# Mutating a minibinder against stringent starvation protein B

The target, stringent starvation protein B from Acetobacteraceae: MAEDDDTPIPESLLPYDEWTEDALRLVVLRALDHASREGMPGEHHFYITFATAHPGVIMPDRLRAQYPDEMTIVLQHQYRDLSVDAEAQRFSVRLSFGGVPATLDIPLDAITAFADPAVRFGLQFAARVPEAPEEAPAAAPEPAPPPPEQGPAEVVSLDAFRRRPPAKD

The starting design, a helical minibinder of 87 residues: SNNKTALERLAAKNPEFYEEARKEAEKLSTEELAKRSEELFAEFDDIMLKLPPSQWMDLDAPSVPPEAIRLYIKGAYFYKEAERRRQ

Modelled complex:
Amino acid sequence: MAEDDDTPIPESLLPYDEWTEDALRLVVLRALDHASREGMPGEHHFYITFATAHPGVIMPDRLRAQYPDEMTIVLQHQYRDLSVDAEAQRFSVRLSFGGVPATLDIPLDAITAFADPAVRFGLQFAARVPEAPEEAPAAAPEPAPPPPEQGPAEVVSLDAFRRRPPAKD
Amino acid sequence: SNNKTALERLAAKNPEFYEEARKEAEKLSTEELAKRSEELFAEFDDIMLKLPPSQWMDLDAPSVPPEAIRLYIKGAYFYKEAERRRQ
């Protein structure tokens, strides 16, 4: 067996987790786009859970009050007006709830689960709230006098090692 | 073969549910089959959505109640039979 290793794994400077989730959300987009154009083949149907608090979600207020944190919808052969906007990365669908039609318009970033039970397929995501506006500076900084210049700063030259080959690329 | 549909897998394990669905379908029109299939899947979904999402991917899991399996088999059978009659 491999020996236990106490050395911590360095944190990645590349956001692989975000890139991976972005790619997997595109799988959901493709499934929805296929269904919007071709219908649901065979026994496929989709369970989709999304964060209703996500600010990009457009849904009737009555349903938002009923599902203040998350909601799961089922897409089967009975959905209407399913459409995908690939550039905006969102989908829209009309469903009935308690006999009352409702249109939902949902960004992919709001989706937290996607499943297709007939084929044992499923994905789970962290909900992505759009980055909040940067906090306005609570206090405008008072203009300060420039800091005193201390003696000459040393400049680190980068040209001597700039061409070290990376492991790839 | 590992390409079986969920109806085929579940019917093999639950032949009485499948036979019940087949016999009931003989008594229904195409329009009634389609409507009943929608109702049966809605009941199936009500049961499944009470389970953790990790279990939505495996209808063979022990946590799936037999009533949900019965509903799925009947709903799927009715849907397929309605589609067959429309061809």

The target site combined a strand surface, including Tyr47, Thr72, Val74 and Ala115, with loops carrying Glu43, Gln76 to Gln78, and Pro117 to Arg120. Binder helices 3 and 4 covered the strands, while helices 1 and 5 and the binder's loops met the surrounding target loops.

All structures and binding effects here were computed, not observed. Each variant was made from, and compared with, the best design so far, called the reference. Mutations always refer to the binder.

## 1. L7I/P53G/D60N

When L7I/P53G/D60N was introduced, the predicted complex was much weaker, with no reliable binding pose. Binder Leu7 had hydrogen-bonded to target Glu43 through the backbone, and Pro53 had grazed target Gln124. Asparagine removed the charge with which Asp60 paired with target Arg120, and glycine may have loosened helix 4, but the effects could not be separated.

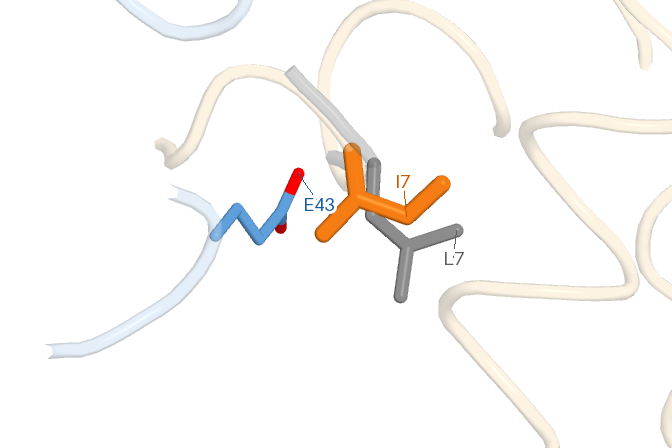
L7I near target Glu43 on the reference pose, with the old side chain gray, the new one orange and target residues blue. Only one of the repeated predictions is pictured each time, with dashes for its possible hydrogen bonds; the text goes by what most predictions agree on, which may be fewer bonds.

## 2. T5S/L49A/W56F

Swapping in T5S/L49A/W56F gave a far weaker predicted binder that could not be placed with certainty. Binder Thr5 had hydrogen-bonded to target Glu43, while Leu49 and Trp56 had covered target Tyr47 and Thr72. Shrinking both hydrophobic side chains plausibly left that surface poorly filled.

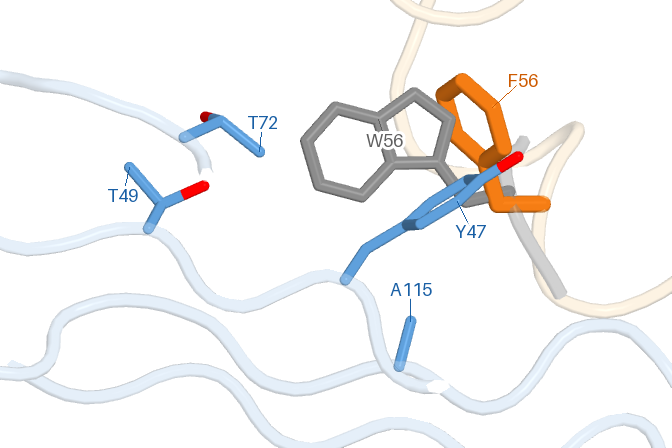
W56F on the reference pose, with target Tyr47, Thr49, Thr72 and Ala115.

## 3. A6H/R9E/S54T/D60S

In this model, A6H/R9E/S54T/D60S appeared to make binding much worse, and no dependable pose emerged. Reversing the charge of binder Arg9 could have relieved repulsion from target Arg120, but serine gave up Asp60's salt bridge to that same arginine. Histidine also added bulk where Ala6 had rested on target Ala118. Ser54 had only brushed target Gln124.

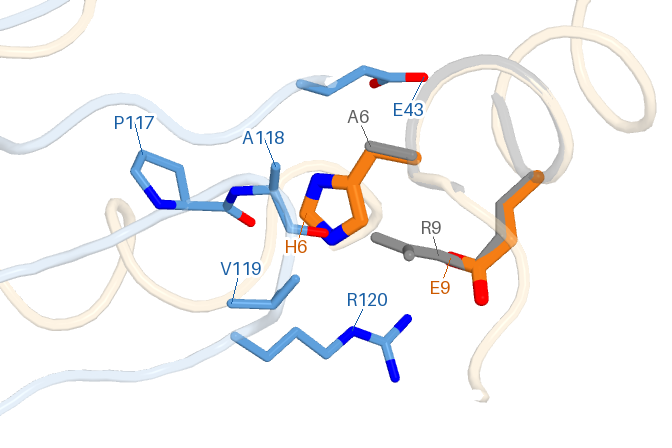
A6H and R9E on the reference pose, near target Glu43, Ala118 and Arg120.

## 4. D45H/D60E

With D45H/D60E, the modelled complex was much tighter, and this variant became the reference. Binder Asp45 had hydrogen-bonded to target Tyr47 and touched Val74. In a shifted pose, histidine kept these contacts, added a hydrogen bond to target Gln76 and lay against the target's own His45. Binder Glu60 preserved the Arg120 salt bridge, although Leu49 lost target Thr72.

A ring that both packs and hydrogen-bonds probably suited this partly aromatic, partly polar patch, but neither mutation was tried alone.

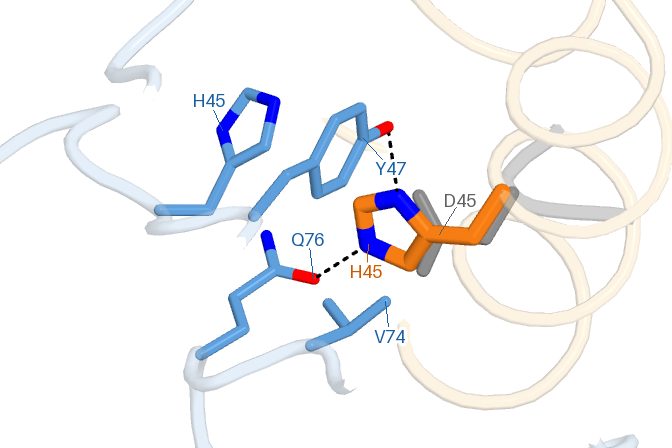
D45H with target His45, Tyr47, Val74 and Gln76, the old binder overlaid on the variant's pose.

## 5. F41H/L59E

Introducing F41H/L59E left a far weaker predicted binder. Binder His41 touched target Gln76, as phenylalanine had, and added a hydrogen bond. Glu59, however, gave up leucine's contact with target Pro117, whose nonpolar ring offers a carboxylate little. The pose shifted, and despite some new packing, binder Ala6 lost target Ala118 and Asp58 lost its Arg120 salt bridge. An added hydrogen bond was evidently not enough to compensate.

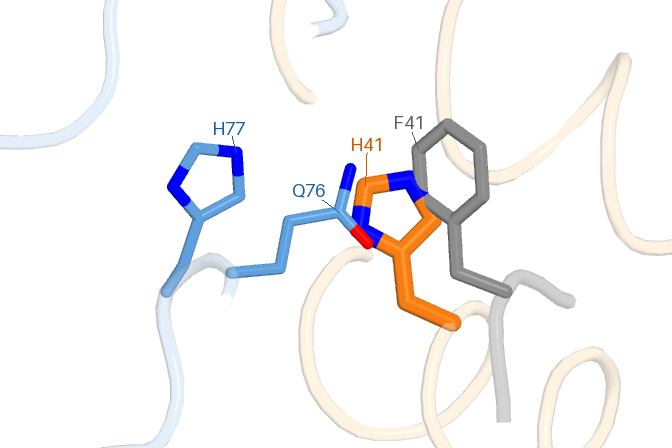
F41H beside target Gln76 and His77.

## 6. L7F/F41K/A42V

L7F/F41K/A42V appeared to leave the binder much worse at binding in the model, with its placement unresolved. Flexible, charged lysine replaced the flat Phe41 ring that had lain against target Gln76, a possible cause. Bulk also increased at binder position 7, beside target Glu43, and at position 42, which had scarcely reached target Gln150.

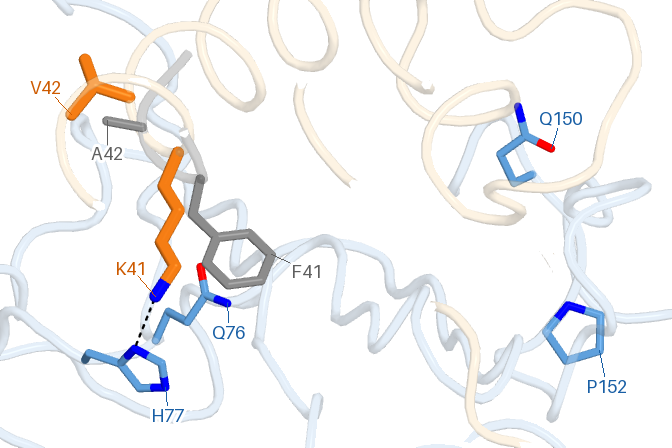
F41K and A42V with target Gln76, His77, Gln150 and Pro152.

## 7. L7Y/E39D/W56F/M57K

When L7Y/E39D/W56F/M57K was introduced, the predicted complex was much weaker and the pose moved. Binder Tyr7 touched target Glu43 without leucine's backbone hydrogen bond, and Tyr72 lost its packing against that glutamate. Lys57 kept methionine's contact with target Gly122 but traded Ala115 for Phe121, bringing charge to a nonpolar patch. Phe56 still met target Tyr47 and Thr72, and position 39 remained unengaged. Poorer contact with Glu43 and Ala115 may both have mattered.

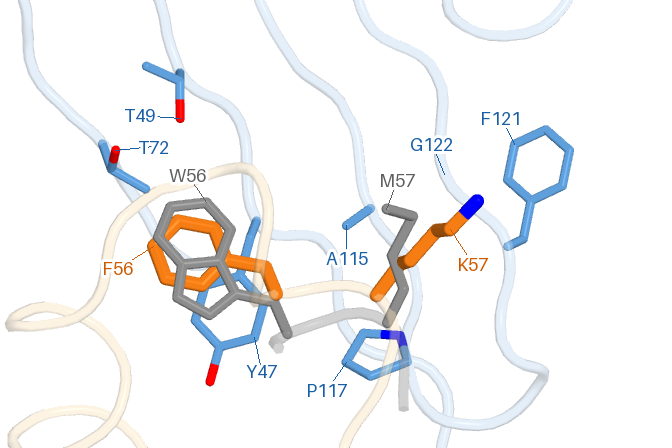
M57K and W56F with target Tyr47, Thr72, Ala115, Phe121 and Gly122.

## 8. A6W/H45K/Y79H

Swapping in A6W/H45K/Y79H produced a much weaker predicted binder with no trustworthy pose. Lysine probably could not reproduce the fit of binder His45 among target His45, Tyr47, Val74 and Gln76. Tryptophan may also have crowded target Ala118, and histidine offered target His77 a smaller ring than Tyr79 had.

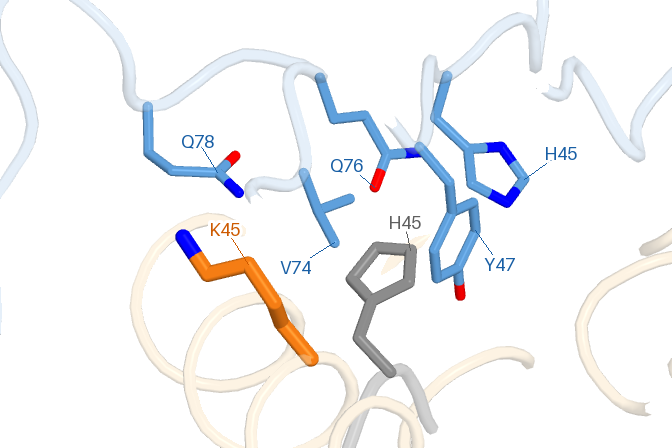
H45K amid target His45, Tyr47, Val74 and Gln76.

## 9. F41K/Y72H

In this model, F41K/Y72H appeared to weaken binding greatly, again leaving the pose uncertain. The ring against target Gln76 was removed, as in variant 6. Binder Tyr72 had both touched and hydrogen-bonded to target Glu43, and the shorter histidine may not have spanned that distance.

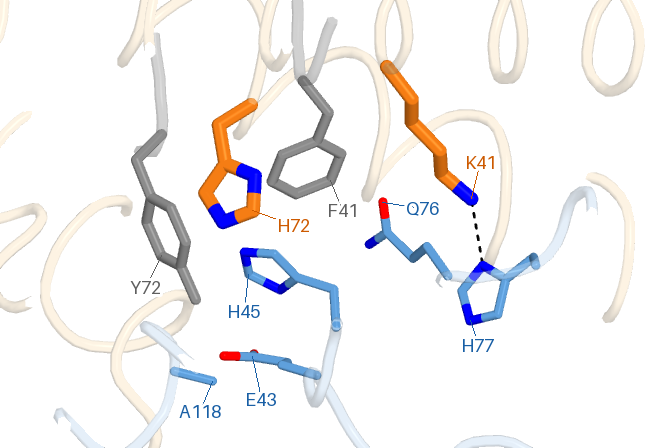
F41K and Y72H with target Glu43, His45, Gln76 and His77.

## 10. E38R/E39L/L59R/Y72L

With E38R/E39L/L59R/Y72L, the computed complex was far weaker and had no well-defined arrangement. Binder Glu38 had hydrogen-bonded to target Gln78, whereas Glu39 had no lasting partner. Arg59 put positive charge where leucine had met target Pro117, near Arg120, and Leu72 had no hydroxyl for target Glu43. Either change could have been costly.

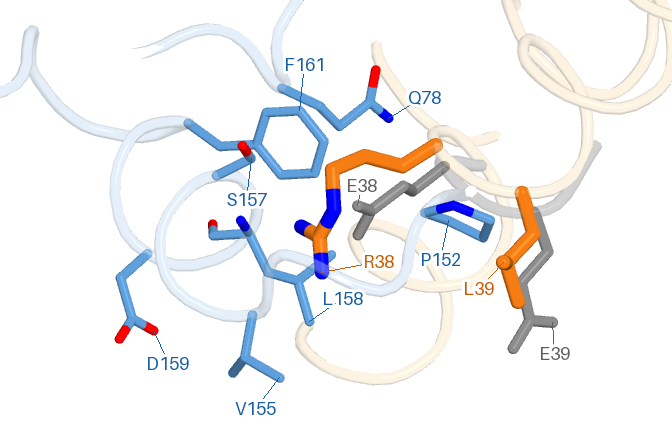
E38R and E39L on the reference pose, near target Gln78, Pro152 and Leu158.

## 11. E38Q/D58E/A61G

Introducing E38Q/D58E/A61G gave a stronger predicted binder, which became the reference. Yet binder Gln38 lost glutamate's contact with target Gln78, Glu58 lost aspartate's salt bridge to target Arg120, and position 61 stayed unengaged. The pose shifted and brought binder Met57 against Arg120, but the contacts did not readily explain the gain.

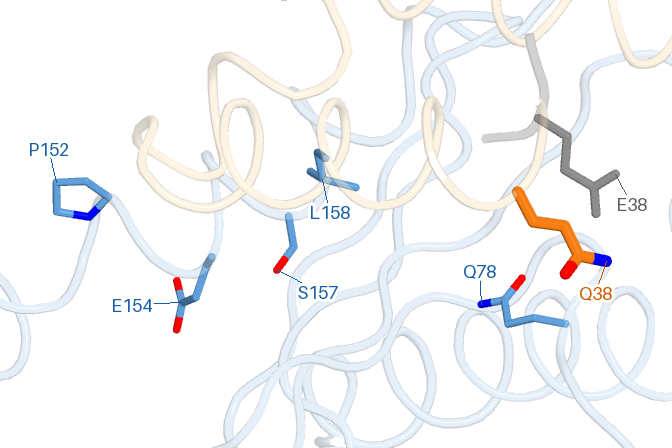
E38Q near target Gln78, Pro152 and Glu154.

## 12. R36K/F41Y/A42K/E58D

R36K/F41Y/A42K/E58D appeared to improve binding in the model, and all four mutations were carried into the new reference. Binder Tyr41 kept the ring against target Gln76 and extended to His77. Restoring Asp58 recovered the salt bridge to target Arg120, while positions 36 and 42 had no persistent contacts before or after.

Elsewhere, binder Gln38 hydrogen-bonded to target His77 and Arg9 to the backbone of target Ala118, although Met57 left target Arg120 and Phe121. Fuller engagement of both loops plausibly accounted for the improvement.

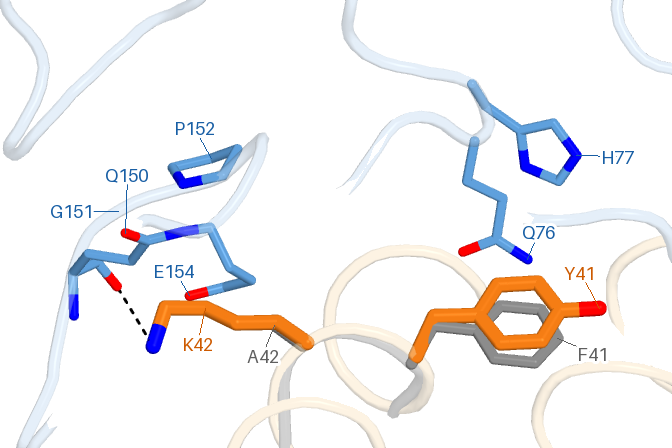
F41Y and A42K with target Gln76, His77 and Gln150, the old binder overlaid on the variant's pose.

## 13. L49F/E60D

When L49F/E60D was introduced, the predicted complex was much weaker. Both positions nevertheless gained contacts: binder Phe49 added target Val74 to Tyr47 and Thr72, and Asp60 formed a salt bridge with target Arg120, which Glu60 by then only grazed. However, binder Met57 lost target Ala115, and Leu59 lost both target Ala118 and its backbone hydrogen bond to Pro117. Local gains seemed to come at the expense of the neighboring fit.

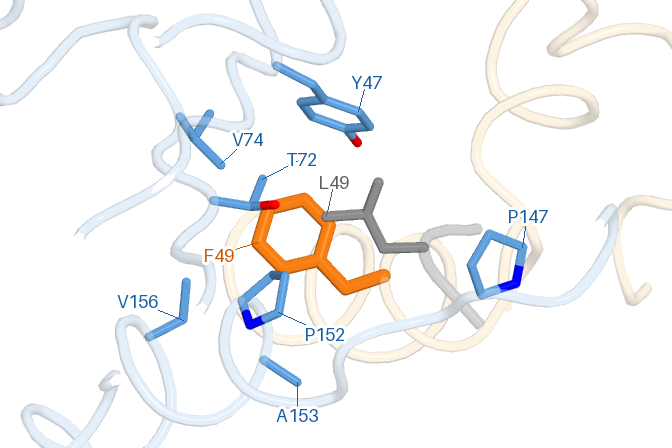
L49F with target Tyr47, Thr72 and Val74.

## 14. T5V/K42Y/L51E/E60D

Swapping in T5V/K42Y/L51E/E60D left a far weaker predicted binder. Binder Val5 still touched target Glu43 but lacked threonine's hydrogen-bonding hydroxyl. Tyr42 newly reached target Gln78, Asp60 again paired with target Arg120, and position 51 stayed out of contact. Packing also increased on the strands, so the contacts explained the decline poorly, apart from the lost Glu43 bond.

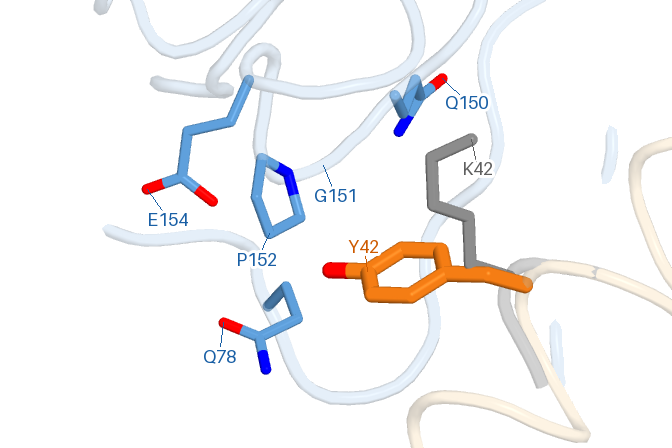
K42Y near target Gln78, Gln150 and Pro152.

## 15. P53D/Y72I

In this model, P53D/Y72I appeared to make binding far worse, and no credible pose was found. Binder Pro53 had been marginal to the interface, near target Gln124, though it may have shaped helix 4. Isoleucine could not supply Tyr72's hydrogen bond to target Glu43. Like histidine and leucine at this position, it accompanied an unresolved pose, suggesting that tyrosine's reach and hydroxyl mattered.

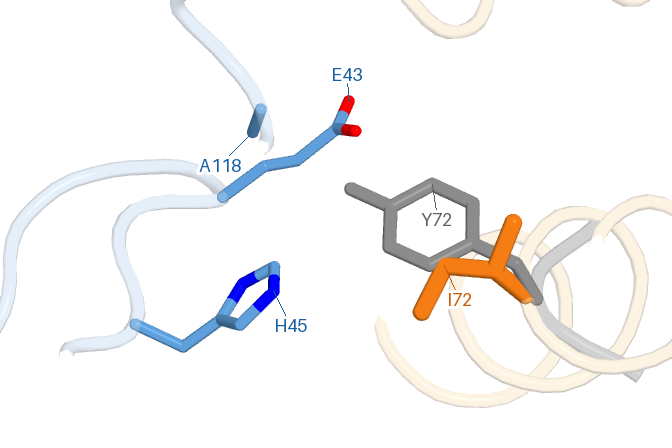
Y72I on the reference pose, with target Glu43, His45 and Ala118.

## 16. T5N/Y79D

With T5N/Y79D, the modelled complex was weaker. Binder Asn5 touched target Glu43 without threonine's hydrogen bond. Asp79 exchanged tyrosine's packing against target His77 for a hydrogen bond, while binder Gln38 lost its own bond to that histidine and Leu49 lost target Thr72. The new polar contact apparently did not repay these losses.

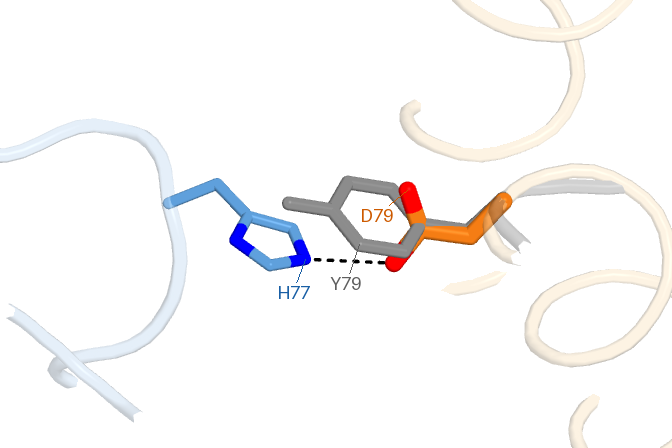
Y79D beside target His77, the old binder overlaid on the variant's pose.

## 17. D46Q/L49F/E60M

Introducing D46Q/L49F/E60M gave a much weaker predicted binder. Binder Phe49 again added target Val74, Met60 lost even glutamate's slight contact with target Arg120, and position 46 remained unengaged. The salt bridge between binder Lys80 and target Glu43 also disappeared. Both Phe49 variants thus lost contacts elsewhere, hinting that the ring was too bulky, although both also replaced Glu60.

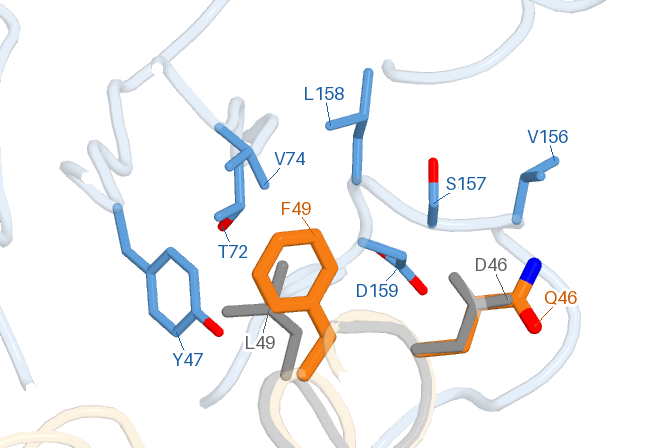
L49F and D46Q near target Tyr47, Thr72 and Val74, the old binder overlaid on the variant's pose.

## What the target wants from a binder

Variant 12 was the best design overall. It carried R36K/E38Q/F41Y/A42K/D45H/D60E/A61G and was predicted to bind far better than the start, through a confidently modelled interface.

Its sequence: SNNKTALERLAAKNPEFYEEARKEAEKLSTEELAKKSQELYKEFHDIMLKLPPSQWMDLEGPSVPPEAIRLYIKGAYFYKEAERRRQ

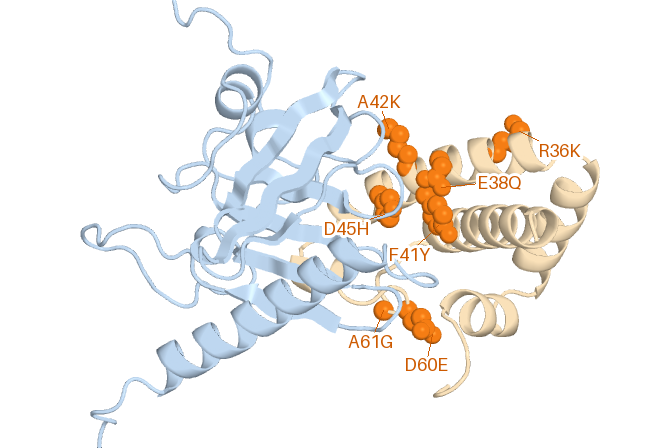
The final complex, with the target pale blue, the binder pale orange and side chains that differ from the start as orange spheres.

Because mutations always came in groups, preferences at single positions remained inferences. On the strands, the predictions favored histidine at binder position 45, packing and hydrogen-bonding around target Tyr47, Val74 and Gln76. Hydrophobic Met48, Leu49, Trp56 and Met57 covered the surface from target Tyr47 to Ala115, and variants that resized position 49 or 56 fared badly.

Around target Glu43, the predictions favored hydrogen bonds from binder Thr5, Tyr72 and the Leu7 backbone, plus positive charge from Lys80. Target Gln76 to Gln78 suited tyrosine rings at binder positions 41 and 79, alongside polar Gln38. The loop from target Pro117 to Arg120 suited a small Ala6, a nonpolar Leu59 and an acidic Asp58. Glutamate was retained at binder position 60, although it finally made little contact.

The predictions argued against charge at binder positions 41, 57 and 59, bulk at position 6, and replacement of Tyr72. They also gave little support to adding a hydrogen bond or salt bridge at the cost of the surrounding fit.